# Fitting a nanobody to a DUF6455 family protein

A phenylalanine on one of the target's helices offers its aromatic ring to the binder, in a mostly helical site that also holds a tyrosine and an aspartate. The target is a DUF6455 family protein from Aliiroseovarius, and the binder is a nanobody.

Target sequence: MPLKSGYDHHANLVDRMADTLGLDLRREMERARLTFQQLDGAVVRCMDCPDPEGCELWMEQRNDGATHAPGICRNKALLENLREYG

Starting nanobody: QVQLQESGGGLVQPGGSLRLSCAASGLSGDPPFGSWYRQAPGKERELVATTYVPFDLTQYADSVKGRFTISRDNAKNTVSLQMNSLKPEDTAVYYCNLRAYYDGRYQDYWGQGTQVTVSS

Co-folded model of the target and the binder:
């Protein structure tokens, strides 16, 4: 996987997972609840995901949203904490 | 080998403008972050501006907000900082920073710095 598509692809997945949980990551950054360092770390963690295709299927089946991330998501704690205190 | 070259620094009077540029070579792809930092004598290096390509976002230090504009030229793989309404407290060495993949590693790369001096 080329460097460009690898990072960009997983940045998109992190954004999509946040959206599925009812989060707007751009707004969280504007409100200083999410820093660039945290976002970068989330993307890198997502790049280490053991089942990214399974993650995409999970999100496709939840067009109406969800209250919890799947257990395999390495960003579950980050995203659910943002949702709880946001 | 990754190399960053800054340019555009110099001596300018208060209220003046400068445009810094940072040209990157040796990268195998587009880095997701481009940033400018500065360090005045006796102070710690501080973040001035960052651009993040995947979300098309920018952030600025409060001290430069409204006066400085960071931009990215995708075709030339350059990151620029337009500095307007310069003040003596902007005097510092300015460093370009990119965070990128090279040789399988994701890490920070730094330029050598360019001096900006704002004085009467």
């Amino acid at each position: 996987m080329p460097l460009k598509s690898g990072y960009d692809h997983h940045a998109n997945l992190v954004d999509r997972m946040a959206d599925t949980l009812g989060l707007d990551l751009r707004r969280e950054m504007e409100r200083a609840r999410l820093t660039f360092q945290q976002l970068d770390g989330a993307v890198v963690r997502c790049m280490d995901c053991p089942d990214p295709e399974g993650c995409e299927l999970w999100m496709e089946q939840r067009n109406d949203g969800a209250t919890h991330a799947p257990g395999i998501c390495r960003n579950k704690a980050l995203l659910e904490n943002l949702r709880e205190y946001g | 080998q990754v190399q960053l070259q800054e340019s555009g620094g110099g001596l300018v009077q208060p209220g003046g403008s400068l445009r810094l540029s940072c040209a990157a070579s040796g990268l195998s792809g587009d880095p997701p972050f481009g940033s400018w930092y500065r360090q005045a004598p006796g102070k710690e290096r501080e973040l001035v501006a960052t651009t993040y390509v995947p979300f098309d976002l920018t952030q600025y230090a409060d001290s430069v907000k409204g006066r400085f504009t960071i931009s990215r030229d995708n075709a030339k793989n350059t990151v620029s900082l337009q500095m307007n309404s310069l003040k003596p407290e902007d005097t510092a060495v300015y460093y370009c920073n990119l965070r990128a993949y090279y040789d399988g590693r994701y890490q920070d790369y730094w330029g050598q710095g360019t001096q900006v001096t704002v004085s009467s």

All structures here are computed, so every effect on binding is a prediction rather than a measurement. Numbering runs sequentially along each chain, with no antibody scheme.

At the start, binder F33, T50, Y52, L57 and Q59 gather around target F36. Binder P32, Y52 and P54 meet target Y7, while binder R99 and Y106 make polar contacts with target D40. Each candidate is made from the parent, the best design so far, and all edits are to the binder.

## 1. Y52F

What is the expected binding outcome of Y52F?

Probably diminished binding. In CDR2, binder Y52 hydrogen-bonds to target Y7 and rests against Y7, F36 and L39. Phenylalanine, lacking the hydroxyl, touches only target L39 and D40, and binder Y101 loses target M47. Losing both aromatic neighbours along with the bond plausibly explains the setback. The parent stays.

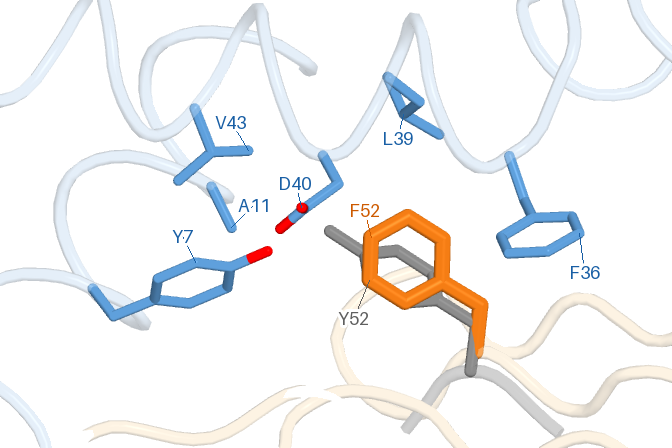
Y52F near target Y7, F36, L39 and D40, with the old side chain gray, the new one orange and target residues blue. Throughout, dashed lines are the polar contacts of just the one model drawn; the text follows the consensus of the predictions, so the two can differ.

## 2. L57P

Is predicted binding better after L57P, or not?

No, it's far worse. Binder L57, in CDR2, lies against target R26, M29 and F36. The proline variant cannot be placed reliably, so its contacts are unknown. Proline reaches less far and constrains the backbone, which may distort the loop. Leucine stays.

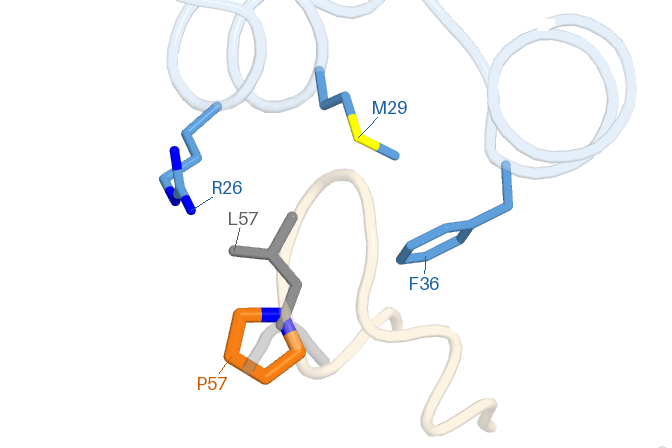
L57P laid onto the parent's pose, beside target R26, M29 and F36.

## 3. Q59G

Any binding benefit from Q59G?

No real benefit or harm is predicted. Binder Q59, in CDR2, leans on target F36, which glycine only grazes. Since the whole side chain can go with little effect, this contact seems to contribute little. The parent is retained.

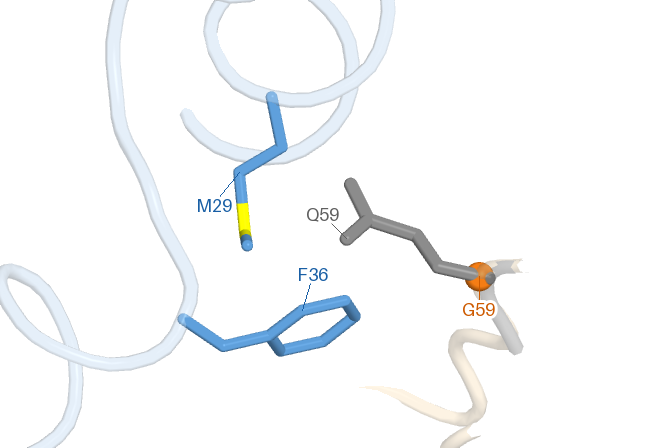
Q59G beside target M29 and F36.

## 4. F33N

What is F33N expected to do to binding?

Probably diminish it. Binder F33, in CDR1, touches target F36 and D40, while the smaller, polar asparagine keeps only F36. The nanobody shifts, gaining a hydrogen bond from its Y37 to target Q37 but drawing its L57 and Q59 off target F36. The original ring may help seat the binder, and it stays.

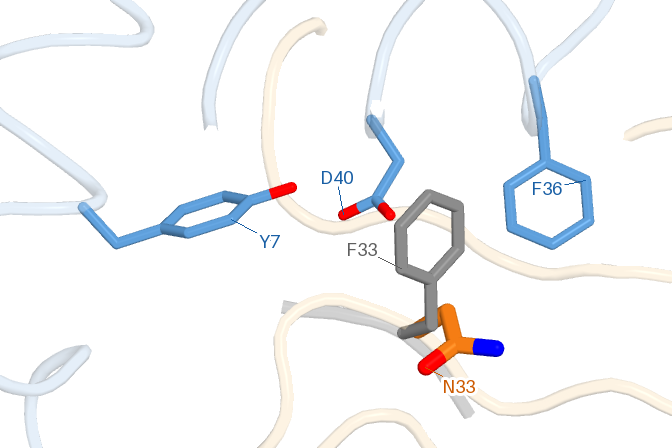
F33N with target Y7, F36 and D40.

## 5. P32G

Is modelled binding better after P32G, or not?

No, it's much worse. Binder P32, in CDR1, sits against target Y7, and with glycine no dependable binding arrangement emerges. Glycine offers the tyrosine ring no side chain and probably loosens the loop too. The edit is dropped.

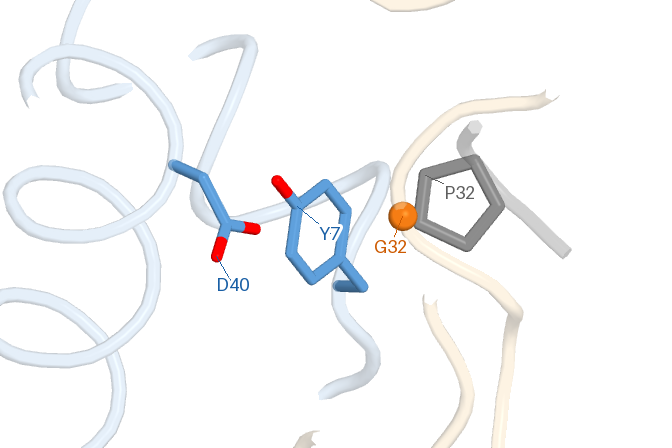
P32G with target Y7 and D40.

## 6. F33Y and T50I

Any binding benefit from F33Y with T50I?

None. The pair is a predicted liability. Both positions still touch target F36, but binder Y33 lacks the old contact with target D40. Binder Y106 also loses D40, hydrogen bond included, and binder Q59 leaves F36. Added bulk may crowd this cluster, though neither edit can be blamed alone. Neither is kept.

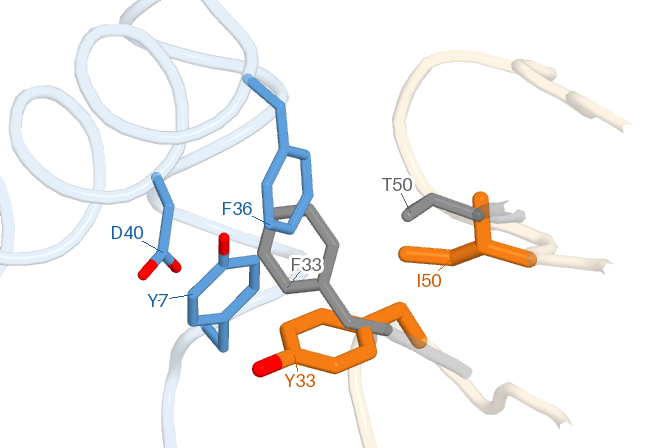
F33Y and T50I with target Y7, F36 and D40.

## 7. R99K

What is the expected binding outcome of R99K?

Probably weaker binding. Binder R99, in CDR3, forms a salt bridge with target D40. Lysine keeps the positive charge but finds no lasting contact, suggesting that arginine's reach and broad, hydrogen-bonding tip matter here. Arginine stays.

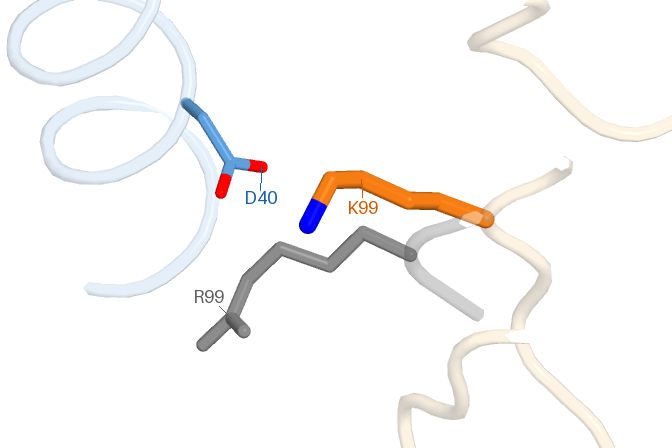
R99K beside target D40.

## 8. L57M and Q59E

Is predicted binding better after L57M with Q59E, or not?

Better, yes. Methionine touches target R26, M29 and F36, as leucine does, and glutamate keeps glutamine's contact with F36. Binder Y106 gains target Y7, while binder F55 loses target A11. Flexible methionine may fit the patch more comfortably, but the contacts neither explain the gain nor separate the edits. This candidate becomes the parent.

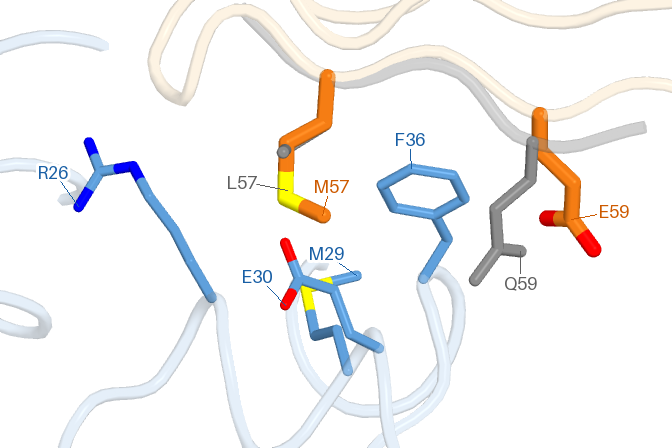
L57M and Q59E with target R26, M29, E30 and F36.

## 9. R99Y

Any binding benefit from R99Y?

None. It's predicted to be a serious liability. Tyrosine touches target D40 and hydrogen-bonds to it, but the salt bridge is gone. Binder Y106 loses its own bond to D40, and binder Y101 comes off target Y7 and M47. The neutral ring seems to unsettle its CDR3 neighbours, and is not kept.

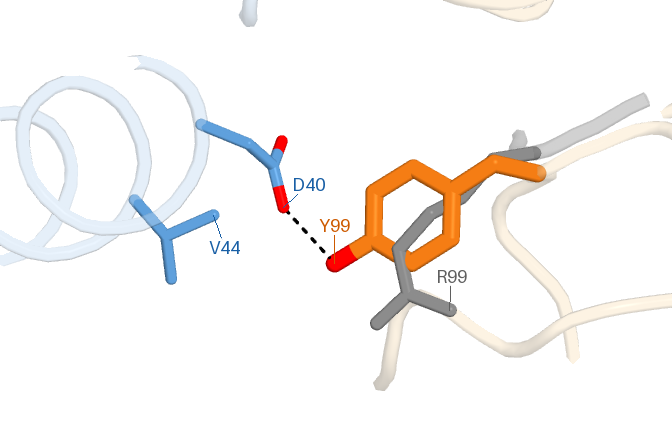
R99Y with target D40 and V44.

## 10. R99H

What binding outcome is expected from R99H?

Probably greatly diminished binding. Histidine only brushes target D40, and binder Y106 loses target Y7 and V44. Shorter than arginine and mostly uncharged, histidine appears unable to replace the salt bridge. The parent stands.

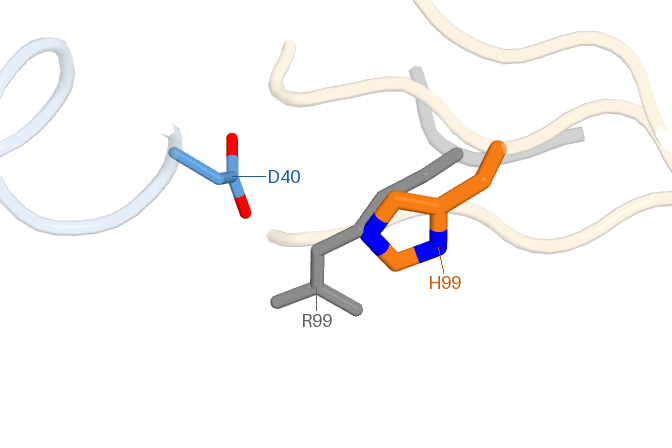
R99H beside target D40.

## 11. R99E

Is computed binding better after R99E, or not?

No, it's far worse. The salt bridge disappears, glutamate holds no stable contact, and binder Y106 again loses target Y7 and V44. Repulsion from the negatively charged target D40 probably adds to the cost. Arginine remains.

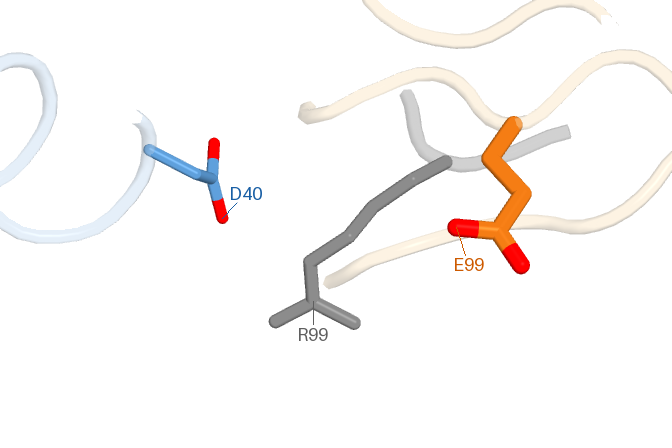
R99E beside target D40.

## 12. Y101L

Any binding benefit from Y101L?

None. It's a large predicted liability. In this parent, binder Y101 in CDR3 spans target Y7 and M47, whereas leucine settles against nothing on the target. Hydrophobic character alone seems insufficient without the long, flat aromatic side chain. Tyrosine stays.

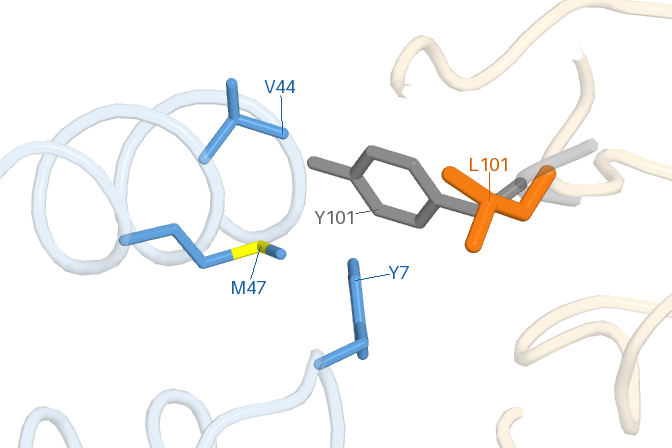
Y101L with target Y7, V44 and M47.

## 13. P32V

What is the expected binding outcome of P32V?

Probably improved binding. Valine rests on target Y7 as proline does, and binder Y52 gains contact with target D40, including a hydrogen bond to its backbone. Valine may preserve the nonpolar contact while letting CDR1 settle differently.

There are apparent costs. Binder D30 approaches the like-charged target D8, binder F55 loses packing with target L25 and R26, and binder R99 loses its salt bridge. That bridge therefore seems dispensable in this setting, and the contacts only partly explain the gain. P32V joins the parent.

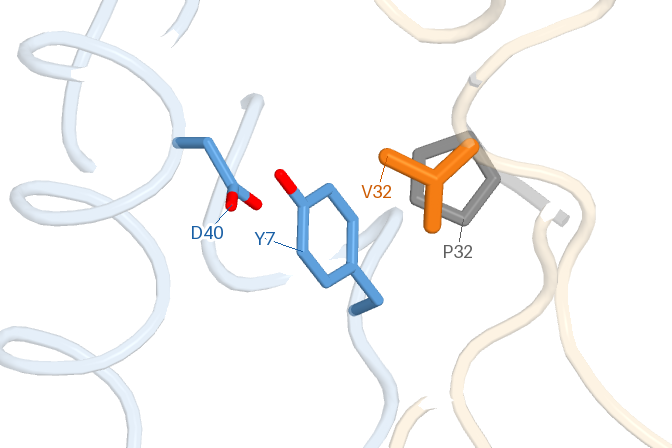
P32V with target Y7 and D40.

## 14. Y52S and Y106F

Is predicted binding better after Y52S with Y106F, or not?

No, it's much worse. Binder Y52 lies among target Y7, F36, L39 and D40, hydrogen-bonding to Y7 and the D40 backbone, and binder Y106 also bonds to D40. The variant has no trustworthy placement. Serine may leave a hollow, and phenylalanine lacks the bonding hydroxyl, but their effects cannot be separated. Both are dropped.

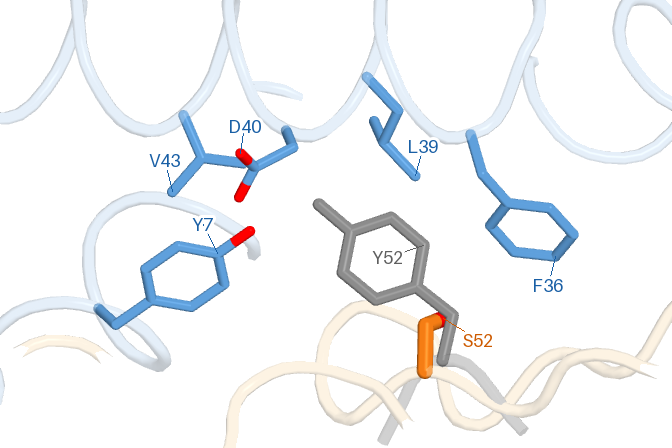
Y52S with target Y7, F36, L39, D40 and V43.

## 15. Y52F and E59Q

Any binding benefit from Y52F with E59Q?

Yes, a predicted benefit. Binder F52 gives up tyrosine's hydrogen bonds but stays against target Y7, F36, L39 and D40. Binder position 59 returns to glutamine, still touching F36. In candidate 1, F52 loses target Y7 and F36, so keeping that packing may be what makes the hydroxyl expendable here. Either edit could supply the gain, and both enter the parent.

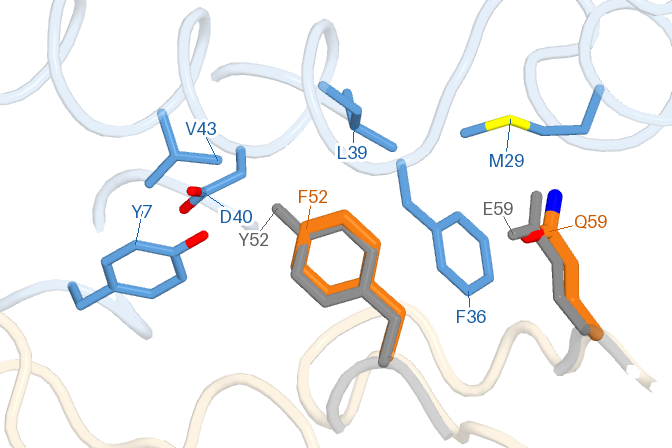
Y52F and E59Q with target Y7, M29, F36, L39 and D40.

## 16. D30N

What is D30N expected to do to binding?

Probably leave it about unchanged. Binder D30, in CDR1, now touches target Y7 and hydrogen-bonds to the backbone of Y7 and D8. Asparagine bonds only to target D8. Removing a negative charge near that aspartate may offset the lost contacts. The parent keeps D30.

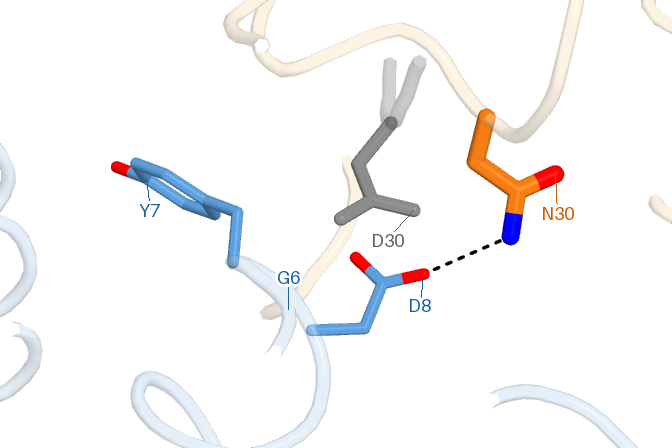
D30N with target G6, Y7 and D8.

## 17. F55L and Y106I

Is modelled binding better after F55L with Y106I, or not?

No, it's far worse. At binder position 55, in CDR2, leucine keeps target A11 and D15 and its own backbone's bond to target R26, but trades target L39 and V43 for N12. Isoleucine loses the hydrogen bond and packing with target D40, touching Y7 instead. The nanobody shifts, and its D30 leaves target Y7. Either lost ring could be responsible, and neither edit is kept.

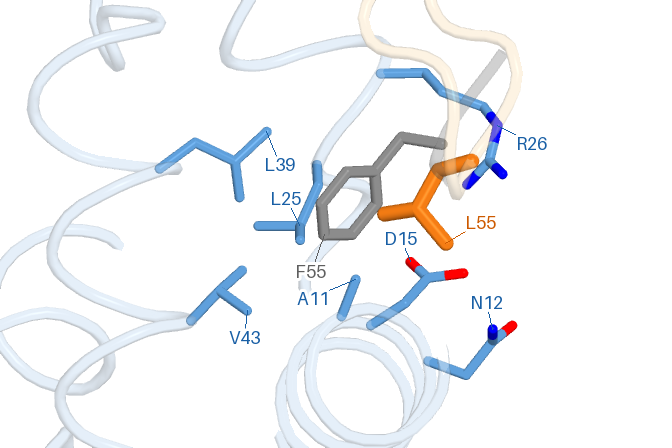
F55L with target A11, N12, D15, R26, L39 and V43.

## The resulting design

Candidate 15 is the best overall, with predicted binding far better than at the start. It carries P32V, Y52F and L57M.

Final nanobody: QVQLQESGGGLVQPGGSLRLSCAASGLSGDPVFGSWYRQAPGKERELVATTFVPFDMTQYADSVKGRFTISRDNAKNTVSLQMNSLKPEDTAVYYCNLRAYYDGRYQDYWGQGTQVTVSS

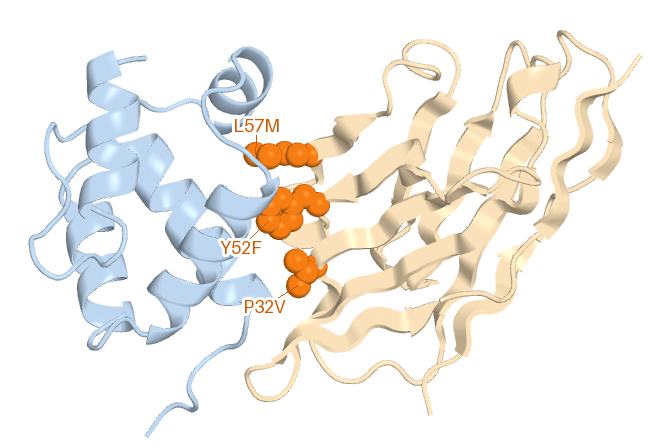
The final complex, with the target pale blue, the binder pale orange and side chains that differ from the start as orange spheres.

## What does this target want from a binder?

The predictions favor nonpolar packing around target Y7 and F36. An aromatic ring at binder position 52 spans both, and whether it needs a hydroxyl seems to depend on its surroundings. Against Y7, valine is favored at binder position 32 and tyrosine at 101, which also reaches target V44 and M47. Against F36, the best design keeps phenylalanine at 33 and has methionine at 57, while its F55 covers target A11, L39 and V43.

Near target D40, the predictions favor keeping binder Y106 as a hydrogen-bond partner, though it is never edited alone. Arginine at binder position 99 outperforms every replacement tried, even though the final design lacks its salt bridge. Binder positions 30 and 59 look more tolerant.

The predictions argue against glycine at binder position 32, proline at 57, and smaller side chains in place of the interface's aromatic rings.